# Minibinder mutations against the copper chaperone PCu(A)C

Target, the bacterial copper chaperone PCu(A)C: MRVRTGVGRGAGLALVVALAACQGDVPEASEVGEIGAEEGAAAAGFAAVGPWVRTAVVPEGAGEPGAPPVNSAAYLVIRNPGPEADALVAVETAAADTAELHSVSMAEGVMRMRPVDSVAVAAGGEAVLEPGGFHVMLIGLRAALAEGDTVPLTLRFRSGRTLEVMAPVRRSPPE

Starting binder: MKEGEREPSIEFRDELLKLPPKERYRRLRREFKRALRERGVKRLSRRHESTLNNFFIVLLSYGEMIKR

The predicted pose of the binder on its target:
């Protein structure tokens, strides 16, 4: 019964009498909406494609007073098959002290990076977060990130929608 | 945002992407310091060091991406 803000499921739970019992798809009202919540909980059709986090080594002395933070970056494609535009506005993870959205350009031999407040995801479109473009900067890693690890990420959108992502740690983009 | 707090732009070249990681970091750090000195910053703060680490991670990731 956590704050999984989804409408509760019916199976064997005291909350079975919640609102979920009222709706079915296609004119079959007997099909309780509980099923839809389970299938579409991940942002109602929004999808994370190819998520990954760059490997990072934590050097000796990291975390000591005055030491600079150890950072990494997360990348993915966010697909929005729906009719309404949205925007990624925050990312949360236990793997780092904070996460920021950044934009990078690699034009004319110059690398320029800037924080951004959001990454737009057009209706029926996608947002590409990749090296040399947008990315999630993970600042102050709490442990080394090695291949074989996974990093849980919670993506928060302007609409209030969230998407839970398990990002493998890699040295290079996935195929 | 104050001038000294804006993210610097860093010159890079294909040769930089071909260097071993330690040499790449050393060259990037040198360019980063130069850009900051042009803005009146003589010593790197903890925030500056974090920003430099951000640039390095992006450069590594980009280098791996374009190899494919």
């Amino acid at each position: 019964m956590r704050v999984r803000t989804g409408v509760g499921r019916g199976a064997g739970l005291a909350l079975v009498v919640a609102l979920a019992a009222c709706q079915g798809d296609v004119p079959e009202a007997s099909e309780v909406g509980e099923i839809g919540a389970e299938e579409g909980a991940a942002a109602a059709g929004f999808a994370a494609v190819g998520p990954w986090v760059r490997t990072a080594v934590v050097p000796e002395g990291a975390g000591e007073p005055g030491a600079p933070p150890v950072n990494s970056a997360a990348y993915l494609v966010i697909r929005n098959p729906g009719p309404e535009a949205d925007a990624l506005v925050a990312v949360e993870t236990a793997a780092a002290d904070t996460a920021e959205l950044h934009s990078v350009s690699m034009a004319e031999g110059v690398m320029r990076m800037r924080p951004v407040d959001s990454v737009a995801v057009a209706a029926g479109g996608e947002a590409v977060l990749e090296p040399g473009g947008f990315h999630v900067m993970l600042i102050g890693l709490r442990a080394a990130l090695a291949e074989g690890d996974t990093v849980p990420l919670t993506l928060r959108f302007r609409s209030g929608r969230t998407l839970e992502v398990m990002a493998p740690v890699r040295r290079s983009p996935p195929e | 945002m104050k001038e000294g707090e804006r993210e610097p732009s860093i010159e890079f070249r294909d040769e930089l992407l071909k260097l071993p990681p330690k040499e790449r970091y050393r060259r990037l750090r040198r360019e980063f310091k130069r850009a900051l000195r042009e803005r009146g910053v003589k010593r790197l703060s903890r925030r500056h060091e974090s920003t430099l680490n951000n640039f390095f991670i992006v450069l590594l990731s980009y280098g791996e991406m374009i190899k494919r």

All structures and changes in binding described here are computed, not measured.

1. Glutamine in place of the binder's Glu11 is predicted to be very harmful. Glu11, in helix 1, only grazes the target's Gly109 and Val110, yet the calculation cannot place the mutant reliably. So faint a contact does not explain the result, and the starting design remains the running best.

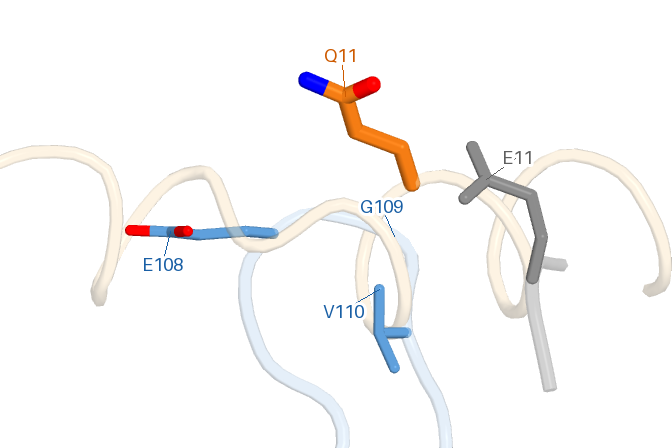
Glutamine in place of Glu11, laid onto the earlier pose near the target's Gly109 and Val110, with the old side chain gray, the new one orange and target residues blue. Dashes in these pictures mark polar contacts in a single prediction; some don't hold up in repeat predictions, and the text doesn't count them.

2. With phenylalanine in place of Asn54, the binder is predicted to bind much more weakly. This helix 3 asparagine hydrogen-bonds to the target's Asn71 and rests against Met113 and Met137. Phenylalanine is bulkier and cannot form that bond, which may be why no dependable pose emerges.

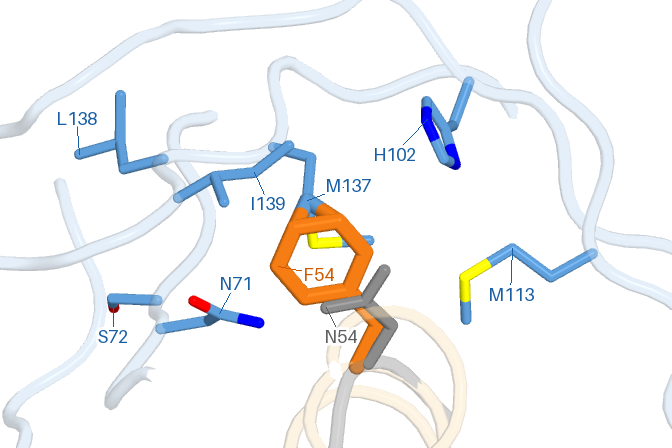
Phenylalanine in place of Asn54, with the target's Asn71, His102, Met113 and Met137.

3. Valine in place of Ile10 is strongly disfavored by the calculation. Ile10, in helix 1, shares a backbone hydrogen bond with the target's Met111, while the mutant's position on the target is uncertain. Valine has the same backbone groups, so that bond offers no clear explanation.

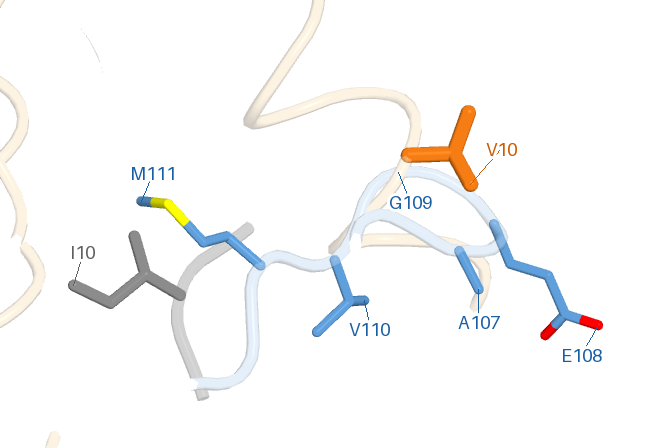
Valine in place of Ile10, laid onto the earlier pose beside the target's Gly109, Val110 and Met111.

4. Lysine in place of Glu11, together with isoleucine in place of Arg68, is predicted to destabilize the complex greatly. The first mutation reverses a charge at the rim of the interface. The second replaces the binder's last residue, which hydrogen-bonds to the backbone of the target's Pro173 and lies against Pro173 and Glu175. The candidate has no trustworthy pose, and the two effects cannot be separated.

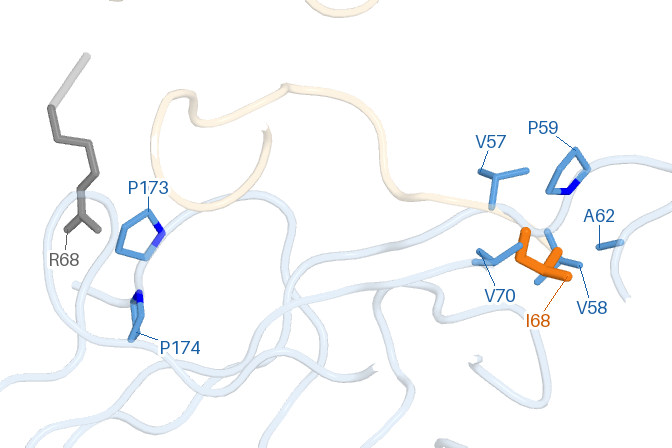
Isoleucine in place of Arg68, laid onto the earlier pose near the target's Pro173 and Pro174.

5. The candidate with methionine in place of Ile10 is predicted to bind far worse. The pose shifts, and the methionine merely brushes the target's Gly109 and Val110, without the backbone bond to Met111. The binder's Arg68 also leaves the target's Pro173. Since valine fares badly too, isoleucine's particular shape may help position this segment.

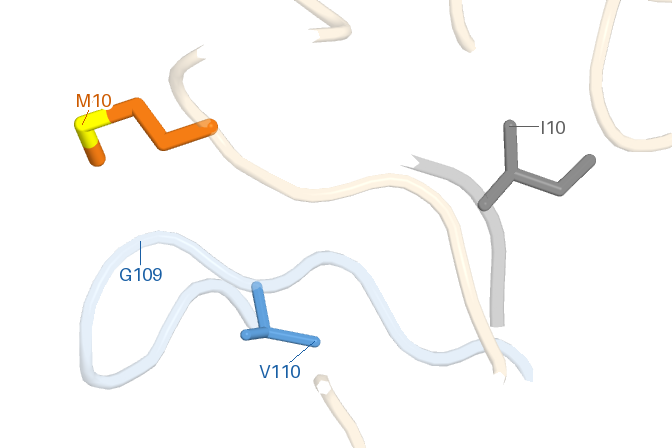
Methionine in place of Ile10 by the target's Gly109 and Val110, with the old binder laid onto the new pose.

6. Serine in place of Pro8 and alanine in place of Ser9 are together predicted to be very harmful. In the binder's strand, Pro8 makes glancing contact with the target's Met111, and Ser9 hydrogen-bonds to Arg112. Alanine lacks serine's hydroxyl, but with both residues changed and the pose unresolved, neither mutation can be singled out.

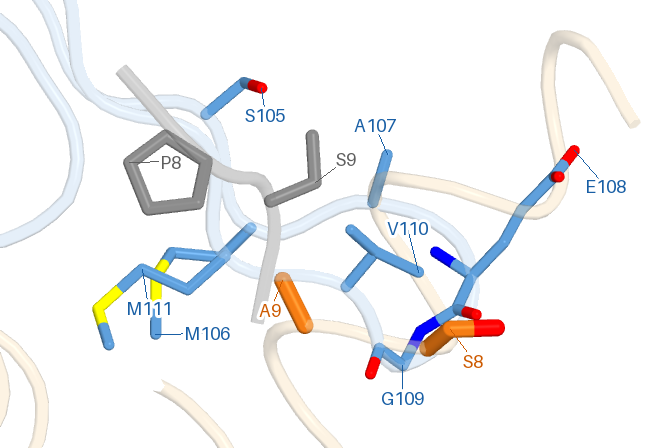
Serine in place of Pro8 and alanine in place of Ser9, laid onto the earlier pose near target residues Ser105 to Met111.

7. With isoleucine in place of Pro8 and alanine in place of Glu49, the binder is predicted to bind more tightly. Ile8 forms a backbone hydrogen bond with the target's Met111, which proline only skimmed. Along the same strand, the binder's Arg6 gains a backbone bond to the target's Met113, and its Glu7 a salt bridge to the target's Arg112. In helix 3, Ala49 sits against the target's Pro68 as glutamate did. A few contacts go, including the bond from the binder's Arg68 to the target's Pro173. Isoleucine suits strands and supplies the backbone NH that proline lacks, so better strand pairing is a plausible cause, although neither mutation is tested alone. Both carry forward in the new running best.

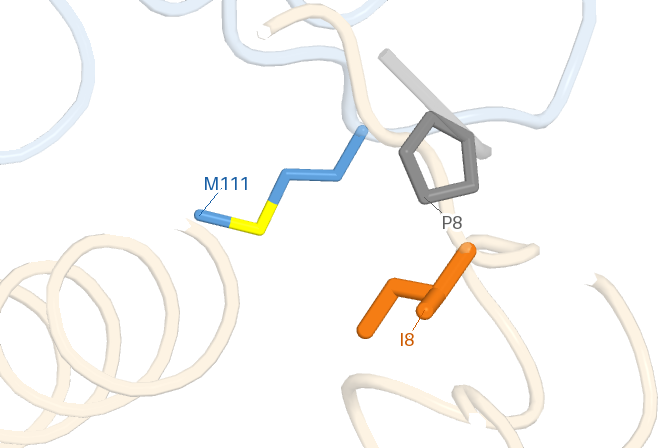
Isoleucine in place of Pro8 beside the target's Met111, with the old binder laid onto the new pose.

8. Arginine in place of Leu60 is predicted to destabilize the complex severely. Leu60, in helix 3, lies against the target's Arg54. The new arginine does too, but brings two positive charges together, and repulsion is a likely cost. The binder's strand also slips: its Ile8 takes over from its Arg6 in pairing with the target's Met113, and the salt bridge to the target's Arg112 breaks.

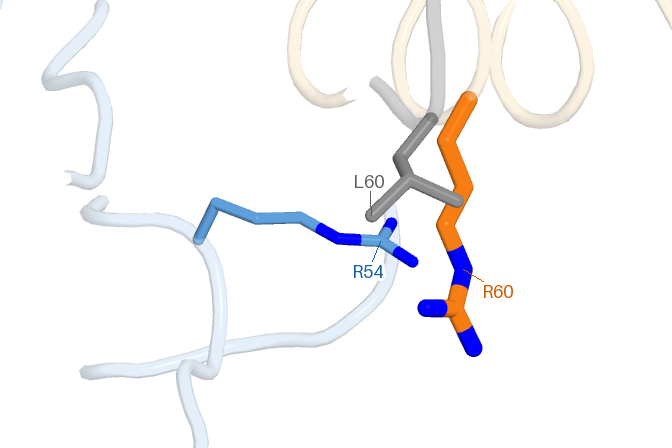
Arginine in place of Leu60, next to the target's Arg54.

9. Alanine in place of Ile57 is predicted to make the binder bind much more weakly. From helix 3, isoleucine covers the target's Asn71, Ser72 and Ala73, whereas alanine reaches only Ser72. The pose moves, and the strand returns to the starting design's bond between the binder's Ile10 and the target's Met111. The larger hydrophobic side chain probably helps seat the helix.

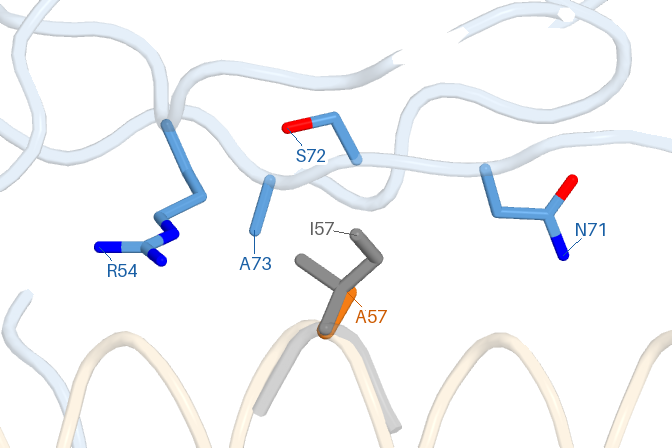
Alanine in place of Ile57, with the target's Arg54, Asn71, Ser72 and Ala73.

10. Glutamate in place of Asn53 is heavily disfavored by the calculation. The helix 3 asparagine hydrogen-bonds to the backbone of the target's Pro69. Glutamate instead contacts the target's Val70 and Asn71 and bonds to the Asn71 backbone. A carboxylate cannot donate a hydrogen bond to a backbone carbonyl as an amide can, and the new contacts apparently fail to compensate.

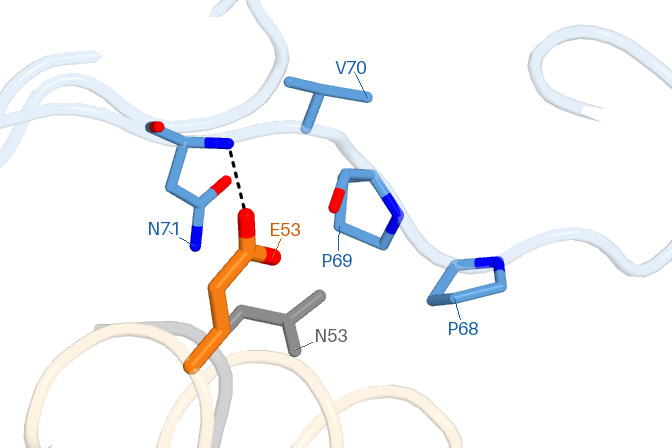
Glutamate in place of Asn53, alongside target residues Pro68 to Asn71.

11. Phenylalanine in place of Asn54, now on the current running best, is predicted to bind far worse. This time a pose is available. The ring adds the target's His102 and His135 to the existing contacts with Met113 and Met137, but the hydrogen bond to Asn71 disappears and the binder's strand slips. Both candidates with this mutation suggest that a small polar side chain fits better than an aromatic ring.

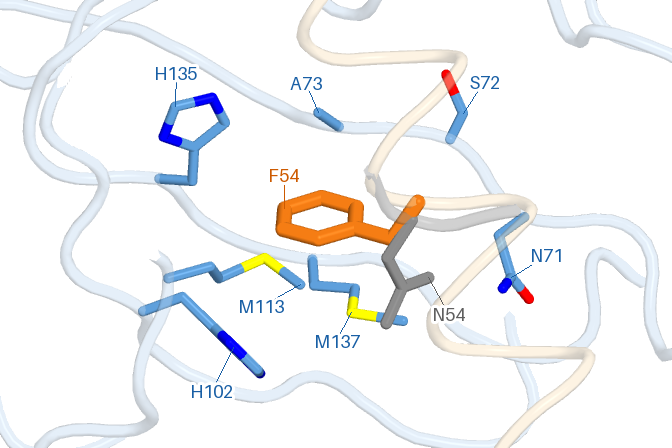
Phenylalanine in place of Asn54, among the target's Asn71, His102, Met113, His135 and Met137.

12. Threonine in place of Ser61 is predicted to be harmless, with no real gain. The helix 3 serine hydrogen-bonds to the target's Tyr75 and touches Tyr75 and Pro131. Threonine keeps both neighbors, adds the target's Trp52 and moves its hydrogen bond to Arg54. One hydroxyl interaction seems to substitute for the other, and the running best keeps serine.

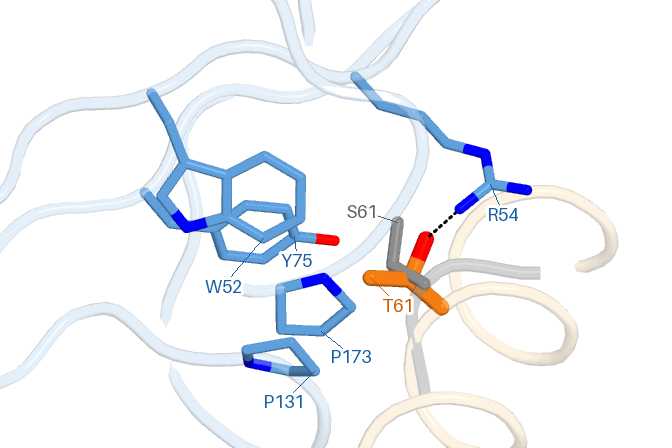
Threonine in place of Ser61, with the target's Trp52, Arg54, Tyr75 and Pro131.

13. Phenylalanine in place of Arg6 is predicted to stabilize the complex. Both residues make the same backbone bond from the binder's strand to the target's Met113, and the binder's Val58 loses contact with the target's His135, so the contacts do not explain the gain. Phenylalanine's preference for strands may contribute, as may removing a positive charge near the target's Arg112 and Arg114. This candidate becomes the running best.

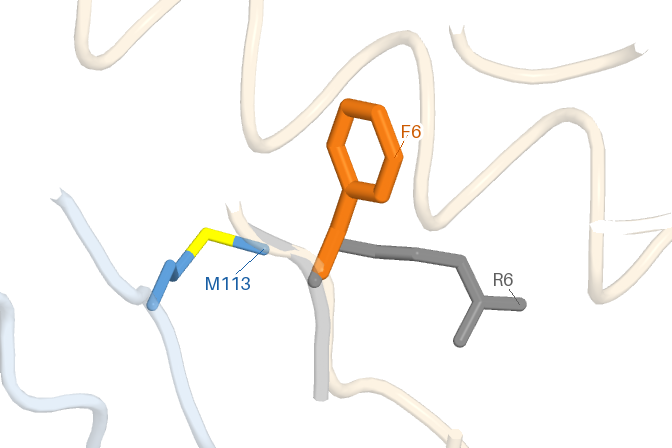
Phenylalanine in place of Arg6, beside the target's Met113.

14. With glutamate in place of Arg68, the binder is predicted to bind about as well as before. In the running best, this terminal arginine again touches the target's Pro173 and bonds to its backbone, whereas glutamate makes no lasting contact. Those interactions therefore appear dispensable here. The mutation is not carried forward.

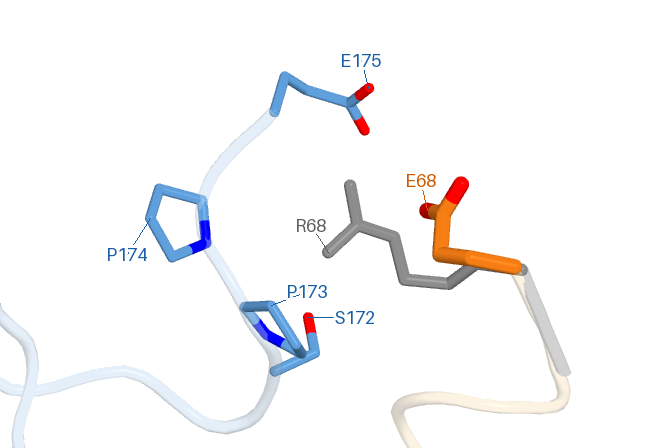
Glutamate in place of Arg68, near target residues Ser172 to Glu175.

15. Arginine in place of Tyr62 is predicted to be harmful. The helix 3 tyrosine nestles against the target's Met106, Pro131 and Gly132, which arginine scarcely reaches. The binder's Ser61, Glu64 and Arg68 also lose packing against the target's Tyr75, Ser172 and Pro173, respectively. A flat ring probably suits this nonpolar patch better than a flexible, charged chain.

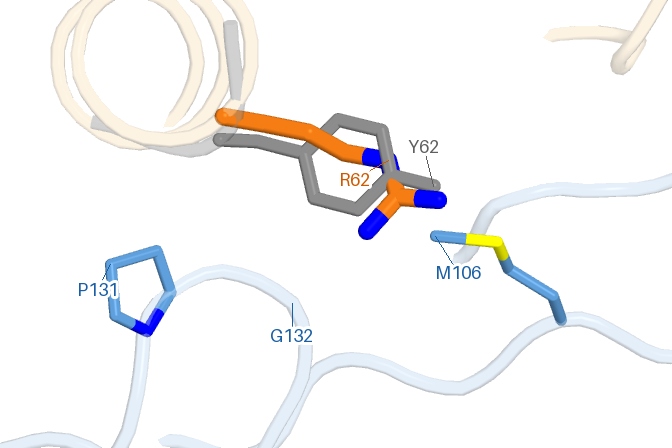
Arginine in place of Tyr62, with the target's Met106, Pro131 and Gly132.

The best design overall is candidate 13, which carries Phe6, Ile8 and Ala49. It is predicted to bind far better than the starting design, with a confidently modelled interface.

Final binder: MKEGEFEISIEFRDELLKLPPKERYRRLRREFKRALRERGVKRLSRRHASTLNNFFIVLLSYGEMIKR

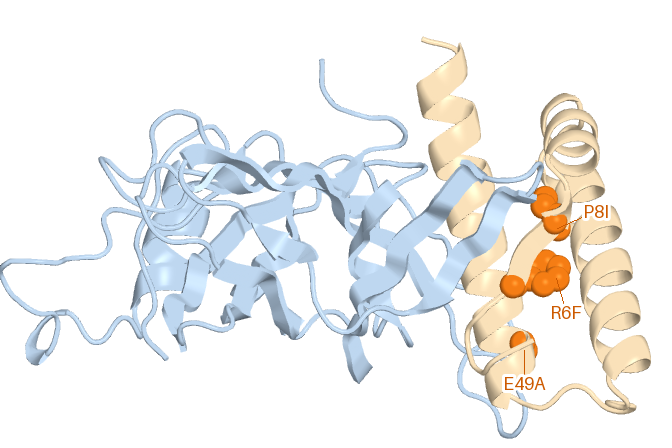
The whole final complex, with the target pale blue, the binder pale orange and side chains that differ from the start as orange spheres.

The predictions favor a binder that engages this target with both a strand and a helix. In the strand, the binder's Phe6 and Ile8 pair through their backbones with the target's Met113 and Met111, while Glu7 between them forms a salt bridge to the target's Arg112. Strand-forming hydrophobic residues appear to suit positions 6 and 8. Just beyond, the binder's Ile10 bonds to the backbone of the target's Gly109. Isoleucine at 10 and glutamate at 11 are the cautious choices, though alternatives are tested only on the starting design.

Along helix 3, the calculation favors asparagines at binder positions 53 and 54 for hydrogen bonds to the target's Pro69 and Asn71. It prefers a sizeable hydrophobic side chain at 57 over the target's Asn71 and Ser72, and an uncharged one at 60 against the target's Arg54. Position 61 accepts either small hydroxyl residue, position 62 favors tyrosine against the target's Met106, Pro131 and Gly132, and position 68 tolerates a charge reversal. The mutations to avoid, by these predictions, are an acid at 53, an aromatic ring at 54, trimming 57 to alanine, and arginine at 60 or 62.